# Fitting a minibinder to a TaqI-like specificity domain

A leucine sits among lysines and glutamates on a helical stretch of our target, an oily side chain in charged company. The target is a TaqI-like C-terminal specificity domain-containing protein from Eubacteriales, possibly just one domain of it.

Target sequence: MENLKEIAKLNSGFQGKVSQGEDFKQIKLKDVTRDGSINYGGLESFSSEKVNEKYLLKKNDIILKAKSGDNTAAIINEEVENMVATAHFIVIRVEDENIIDPEYLAMYLNSEYAQNYFKSCREGIAISIIKLKSLENLPIKMIDIEKQRELAKIYRLLNEEKDTIQKLIEAREKQFKVHLKNILEKGDDKND

The binder is an 84-residue minibinder that meets it with two helices.

Starting design: SEERERRQRRGEEEAEEEYRRDLEDLKRLRKKVEDEGEELKEKGTGSEFAEAFVRNQKKLLLNKEKDLEKDMKAFRKAQEKLRQ

Co-folded model of the target and the binder:
Amino acid sequence: MENLKEIAKLNSGFQGKVSQGEDFKQIKLKDVTRDGSINYGGLESFSSEKVNEKYLLKKNDIILKAKSGDNTAAIINEEVENMVATAHFIVIRVEDENIIDPEYLAMYLNSEYAQNYFKSCREGIAISIIKLKSLENLPIKMIDIEKQRELAKIYRLLNEEKDTIQKLIEAREKQFKVHLKNILEKGDDKND
Amino acid sequence: SEERERRQRRGEEEAEEEYRRDLEDLKRLRKKVEDEGEELKEKGTGSEFAEAFVRNQKKLLLNKEKDLEKDMKAFRKAQEKLRQ
């Protein structure tokens, strides 16, 4: 077991003056699903005179919902530019990927173990807040790096299966609704 | 009316295209799972759990793919019958 601060750098997300524009994109709480996926296509753009380079996200960064009703973690799983997470997140950057795999760490943060730790550390009943210091002290289970990578691959494949099947369920529901609508409108063609 | 029929066909085509795209995503996932299974065999006696998970996931995805293709065809036939 190692504490998170010993294997990763932790920073709060971007909070600063923004204006309308397309220089940067920001990830808000609504852009991260409950299963830890990021909707890159829906990100809001903005411009600002002051976005410190330290806020810029990179592939394999992890963003954790710290000021939210849930404490879901998501990994930045593609190359990104001029992108930040809002201050509702804590950004976690692994220091050595040969010691801790970023995808394993994201999976670990979403595990029952980590989530129960967050419950025990929460402040405020109406708003779930995880302090940076509390996150720094989260114990991380250090296993062999190849086992970490294997588990992370399986976790990703399971989540892709869930997402794919959910979309198919939704598509089937839409086909049923089309069929129902056509039945109900058959023979009812006076004013169309 | 012609406008209502045009709307209905457009709605049917949009729903079918969404389903077809999602079914193609399932096929791509099945291929990815096949490739992962081959990689695990190359490594030899790795995790029994990982090998079993991937092998079973492939079987489940193949079966679901077949069932969903039948479902999509049944929907198409049902819409054609309504037009009679």

Every structure and outcome here comes from computation, and no affinity is measured. Each trial mutates the binder and compares it with the parent sequence, the best design up to that point. Residues numbered above 84 belong to the target.

## Trial 1: Ser1→Glu and Asp71→Ser

Is the variant with Ser1→Glu and Asp71→Ser a stronger or weaker binder than the starting design?

Result: Much weaker, by prediction. The parent sequence stays.

In the parent, Ser1 at the binder's tip hydrogen-bonds to the target's Asp189 and Asp192, while Asp71 on helix 2 forms a salt bridge with Arg172. The variant cannot be placed reliably on the target, so its contacts are unknown. Repulsion between acids, loss of the salt bridge, or both could be responsible.

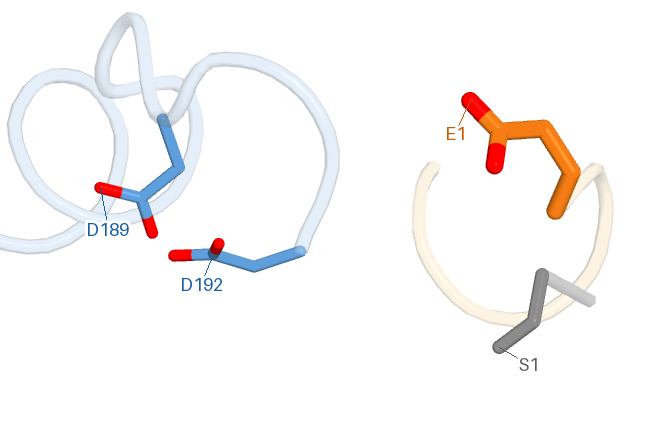
Ser1→Glu, with the old side chain in gray, the new one in orange, and target residues Asp189 and Asp192 in blue. Here and below, any dashes link polar atoms that lie close in one sampled model; the text counts only contacts that most of the models share.

## Trial 2: Glu3→Pro

What happens to binding if we go with Glu3→Pro?

Result: Predicted binding is roughly unchanged, and Glu3 stays.

Neither residue makes a lasting contact with the target. Proline usually disturbs helices, but it is probably tolerated this close to the start of helix 1.

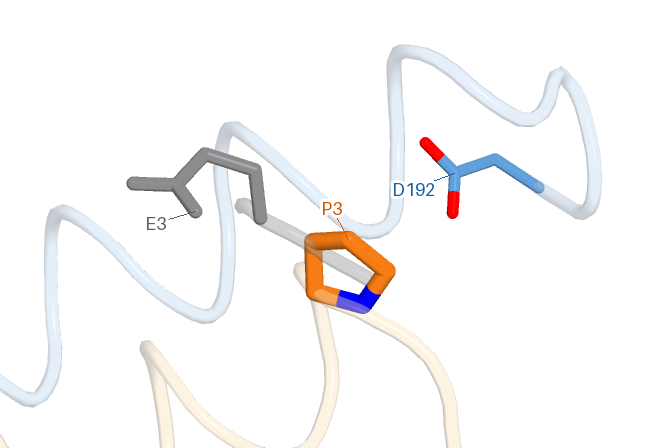
Glu3→Pro, shown with the target's Asp192.

## Trial 3: Tyr19→Ser and Glu36→Phe

Which way, if any, does binding move with Tyr19→Ser and Glu36→Phe?

Result: Sharply upward in the prediction. This variant becomes the parent sequence.

Both positions lie on helix 1. Tyr19 rests against the target's Leu168, Ala171, Arg172 and Gln175, whereas the small serine simply hydrogen-bonds to Gln175. Phe36 gives up glutamate's salt bridge to Lys153, keeps the packing against Lys153 and Leu157, and adds Ile154.

Nearby, the binder's Val33 and Phe53 now reach Leu157 as Lys32 lets go of it, and Lys43 pairs with Glu146. A fuller hydrophobic cluster around Leu157 is a plausible explanation, though the two mutations share the credit.

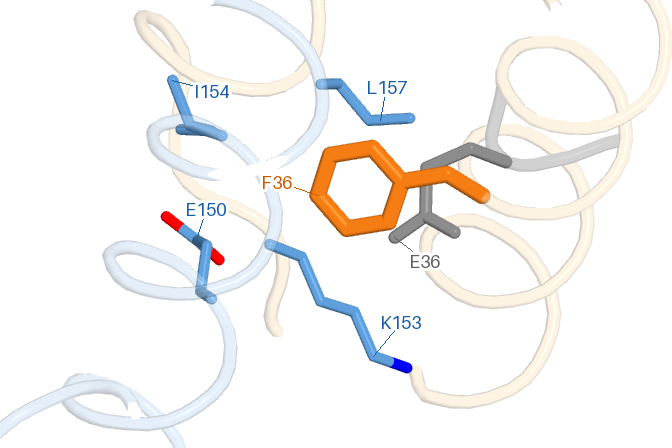
Glu36→Phe with target residues Glu150, Lys153, Ile154 and Leu157.

## Trial 4: Gln57→Ser

What binding outcome should we expect from Gln57→Ser?

Result: Likely improved relative to the parent sequence, so Ser57 is carried forward.

Gln57, on helix 2, hydrogen-bonds to the target's Glu161 and to the backbone of Leu157. Serine keeps only the Glu161 bond, so the contacts alone don't explain the gain. A shorter side chain may fit more easily beside the hydrophobic cluster.

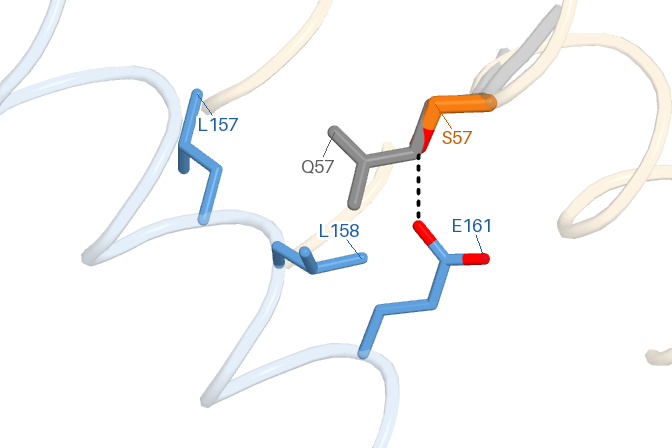
Gln57→Ser with the target's Leu157, Leu158 and Glu161.

## Trial 5: Ser47→Trp and Leu82→His

Do Ser47→Trp and Leu82→His disrupt the binder's association with the target?

Result: Yes, the modelled association is weaker. Neither mutation is kept.

In the loop between the helices, Ser47 hydrogen-bonds to the target's Glu150 through both backbone and side chain. Tryptophan trades those bonds for packing against Lys147, Glu150, Leu151 and Ile154. At the end of helix 2, Leu82 lies against His179 and Ile183, while histidine only grazes Lys186. Either loss might outweigh the surface that tryptophan covers.

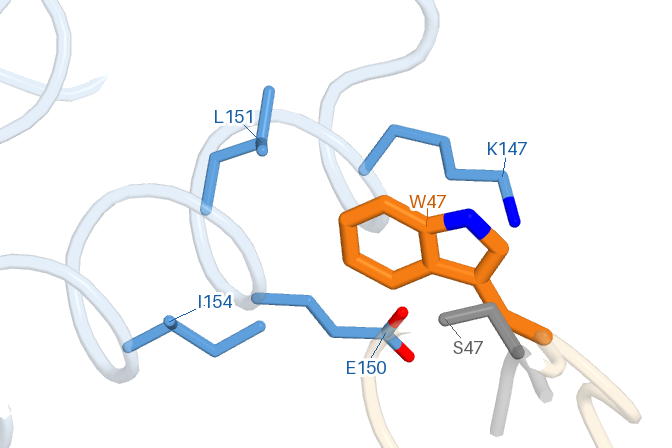
Ser47→Trp with target residues Lys147, Glu150, Leu151 and Ile154.

## Trial 6: Phe36→Asn

Is the Phe36→Asn variant a stronger or weaker binder than the parent sequence?

Result: It is predicted to be far weaker, so Phe36 stays.

Phenylalanine spans the target's Lys153, Ile154 and Leu157. Asparagine reaches only Leu157, and the binder's Phe53 loses its own contact with that leucine. This lone mutation shows that position 36 matters to the prediction, probably because a small polar amide is a poor cover for a broad, oily patch.

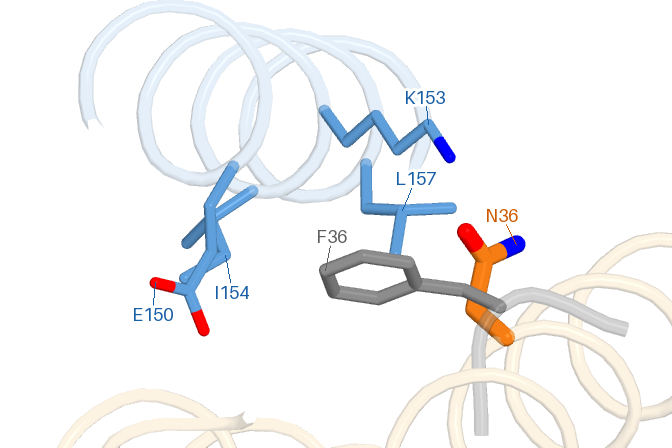
Phe36→Asn with the target's Glu150, Lys153, Ile154 and Leu157.

## Trial 7: Phe75→Tyr

What happens to binding with Phe75→Tyr?

Result: Very little, according to the prediction. Phe75 remains.

The ring on helix 2 still meets the target's Gln175 but leaves Val178. Hydrogen bonds from the binder's Ser19 and Gln79 also disappear, while Glu18 gains packing against Lys174. This suggests that those bonds are not essential.

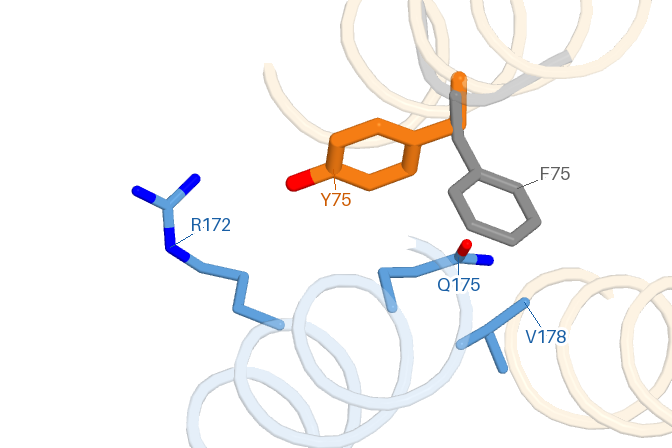
Phe75→Tyr with target residues Arg172, Gln175 and Val178.

## Trial 8: Phe36→Trp and Glu39→Asp

In which direction, if any, do Phe36→Trp and Glu39→Asp shift binding?

Result: There is no clear shift in computed binding, and the parent sequence stands.

Tryptophan covers the same target residues as phenylalanine and adds Glu150. The shorter Asp39 loses the salt bridge to Lys153, and the binder's Lys43 parts from Glu146. Position 36 seems to accept another large aromatic, although a gain there could be masking a cost at 39.

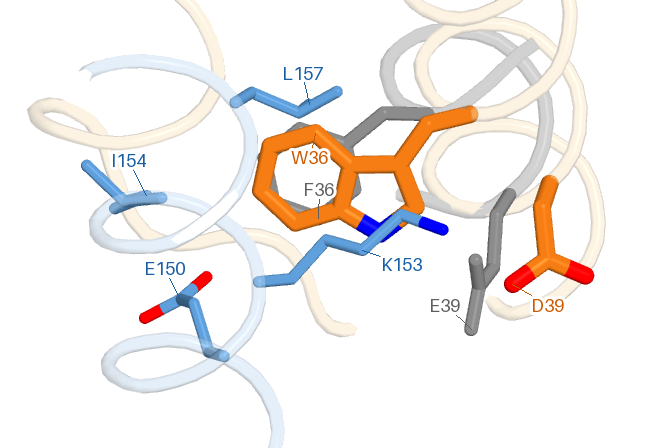
Phe36→Trp and Glu39→Asp with the target's Glu150, Lys153, Ile154 and Leu157.

## Trial 9: Leu29→Val

How is Leu29→Val expected to compare with the parent sequence?

Result: Binding is likely comparable. Leu29 is retained.

Leu29, on helix 1, leans on the target's Glu160 and Glu161, while valine reaches only Glu160. The binder's Lys32 picks up Leu157, and Asp22 slips off Leu168. A smaller nonpolar side chain appears to be enough here.

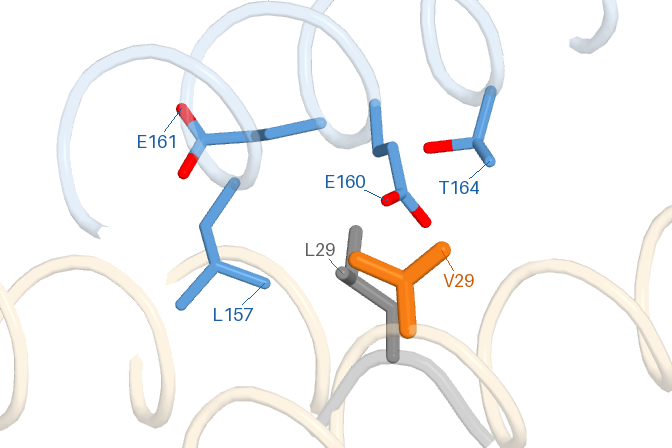
Leu29→Val with target residues Leu157, Glu160, Glu161 and Thr164.

## Trial 10: Gly11→Asp and Asp22→Val

Do Gly11→Asp and Asp22→Val disrupt association with the target?

Result: No, they are predicted to promote it. Both join the parent sequence.

Gly11 hardly reaches the target's Val178, whereas aspartate sits against it and forms a salt bridge with Lys181. Further along helix 1, Asp22 contacts Leu168, and valine covers both Leu168 and Lys167.

Each change makes chemical sense: one supplies a partner for a positive charge, and the other replaces a charge beside a leucine with hydrocarbon. Since they arrive together, their contributions can't be separated.

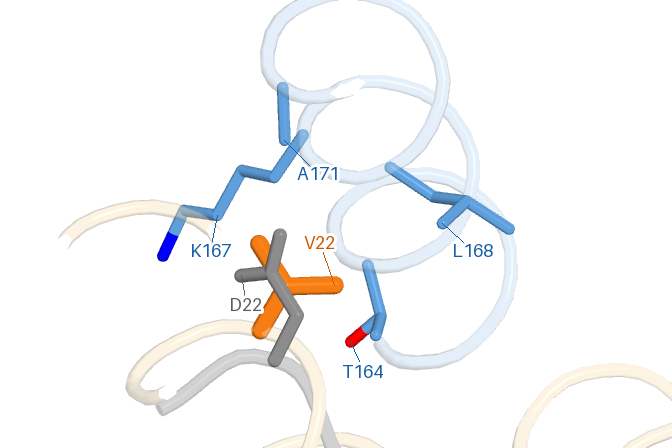
Asp22→Val with the target's Thr164, Lys167, Leu168 and Ala171.

## Trial 11: Glu12→Trp

Does Glu12→Trp make a stronger or weaker binder?

Result: Neither; it is modelled as about on par with the parent sequence, which stays.

Glu12, on helix 1, hydrogen-bonds to the target's Asn182. Tryptophan drops that bond and merely brushes Val178. The bond seems dispensable, and the big ring apparently finds little to cover.

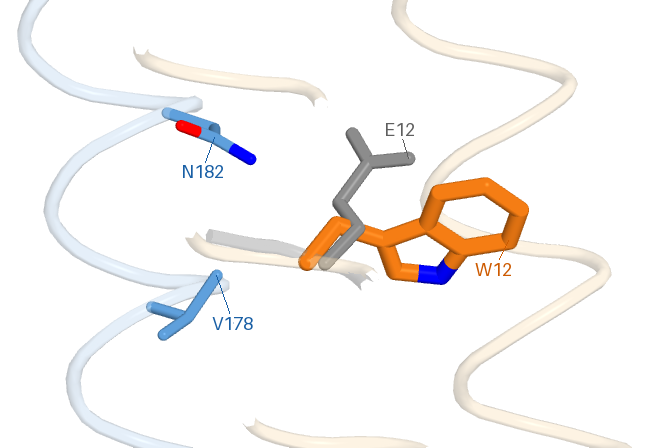
Glu12→Trp with target residues Val178 and Asn182.

## Trial 12: Glu18→Met and Gly46→Ala

What happens to binding if we combine Glu18→Met and Gly46→Ala?

Result: It is predicted to stay about the same. Neither is adopted.

Glu18, on helix 1, touches the target's Ala171 and pairs with Lys174, but also sits near the negative Glu170. Methionine lies against all three, so losing an attraction and a repulsion may even out. Loop position 46 only skims Glu150 with either residue.

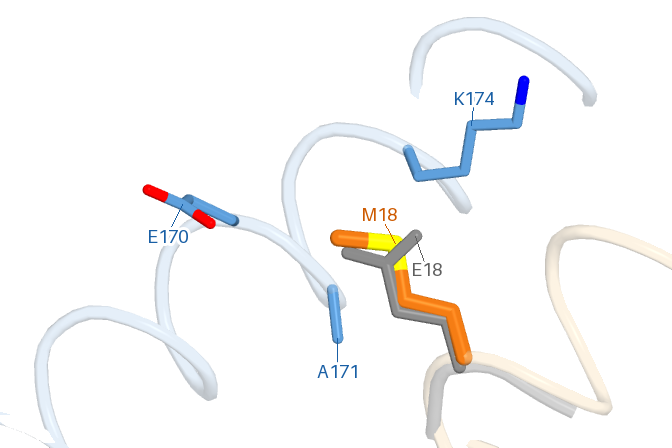
Glu18→Met with the target's Glu170, Ala171 and Lys174.

## Trial 13: Leu29→Asn and Phe53→Leu

Which way, if any, does binding go with Leu29→Asn and Phe53→Leu?

Result: Downward; predicted binding deteriorates, and the parent sequence holds.

Asn29 replaces leucine's packing with hydrogen bonds to the target's Thr164 and the backbone of Glu160. On helix 2, Phe53 covers Ile154, Leu157 and Leu158, but leucine reaches only Leu158. Lost nonpolar contact at either position could explain the drop, since new hydrogen bonds often just replace bonds to water.

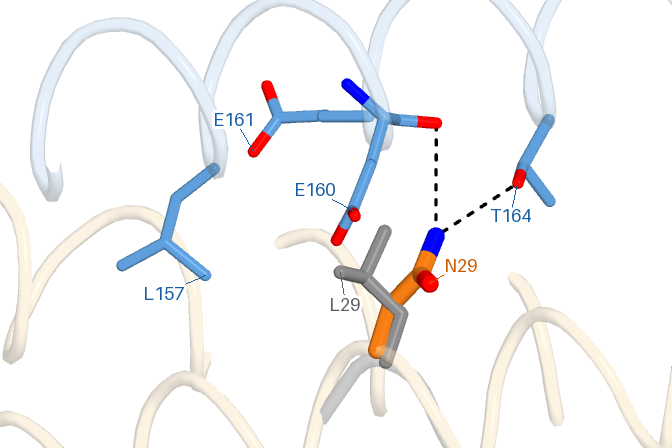
Leu29→Asn with target residues Leu157, Glu160, Glu161 and Thr164.

## Trial 14: Glu42→Lys and Phe75→Tyr

What should we expect from Glu42→Lys together with Phe75→Tyr?

Result: Binding is likely comparable to the parent sequence, so neither is kept.

Position 42, on helix 1, has no stable target contact with either charge. Tyr75 again keeps Gln175 and loses Val178, and the binder's Ser19 again loses its hydrogen bond. Either ring seems acceptable at 75.

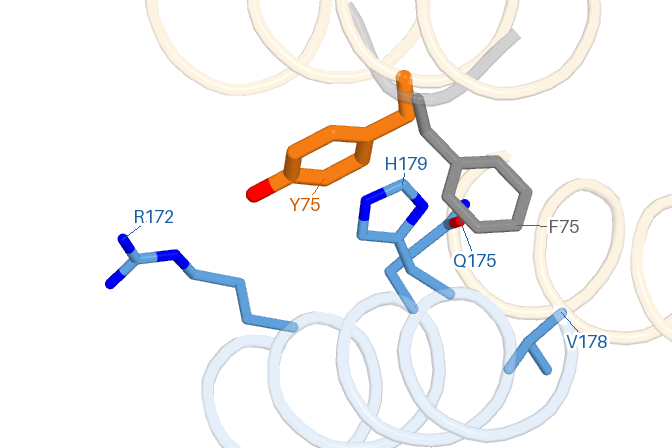
Phe75→Tyr with the target's Arg172, Gln175, Val178 and His179.

## Trial 15: Arg7→Glu and Leu82→Ala

Do Arg7→Glu and Leu82→Ala disrupt the association?

Result: No, the computed association is essentially unaffected. The parent sequence stays.

Arg7, on helix 1, pairs with the target's Glu185 but lies near the positive Lys181. Glutamate pairs with Lys181 instead. Ala82 gives up leucine's packing against Asn182 and Ile183, along with a backbone hydrogen bond to Lys186. Both effects may be small, or they may cancel.

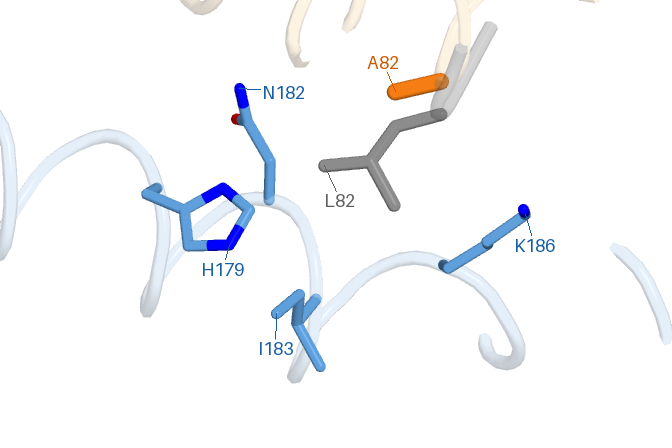
Leu82→Ala with target residues His179, Asn182, Ile183 and Lys186.

## The resulting design

The best design is the variant from trial 10. It carries Gly11→Asp, Tyr19→Ser, Asp22→Val, Glu36→Phe and Gln57→Ser, has a confidently modelled interface, and is predicted to bind far better than the start.

Final sequence: SEERERRQRRDEEEAEEESRRVLEDLKRLRKKVEDFGEELKEKGTGSEFAEAFVRNSKKLLLNKEKDLEKDMKAFRKAQEKLRQ

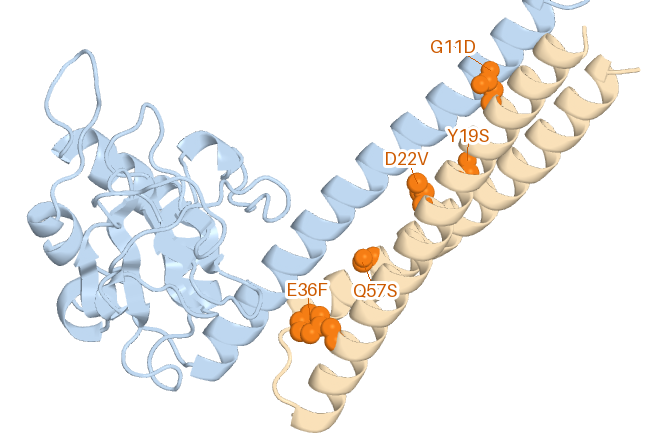
The whole final complex, with the target in pale blue, the binder in pale orange, and side chains that differ from the start as orange spheres.

## What this target wants from a binder

The predictions most clearly favor a large aromatic at binder position 36, over the target's Lys153, Ile154 and Leu157. Phe53 shares that patch, and serine is preferred to glutamine at nearby 57, facing Glu161. Leucine and valine both serve at 29, as do phenylalanine and tyrosine at 75.

Paired mutations give less certain support to valine at 22 against Leu168, aspartate at 11 opposite Lys181, and serine at 19 beside Gln175. Positions 3, 12, 18, 42 and 46 appear tolerant of the replacements tried.

The predictions argue against a small polar residue such as asparagine at 36, and against thinning the nonpolar contact at 29 and 53 together. They also disfavor pairing Trp47 with His82 and, strongly, putting an acid at position 1 while removing Asp71, the partner of the target's Arg172.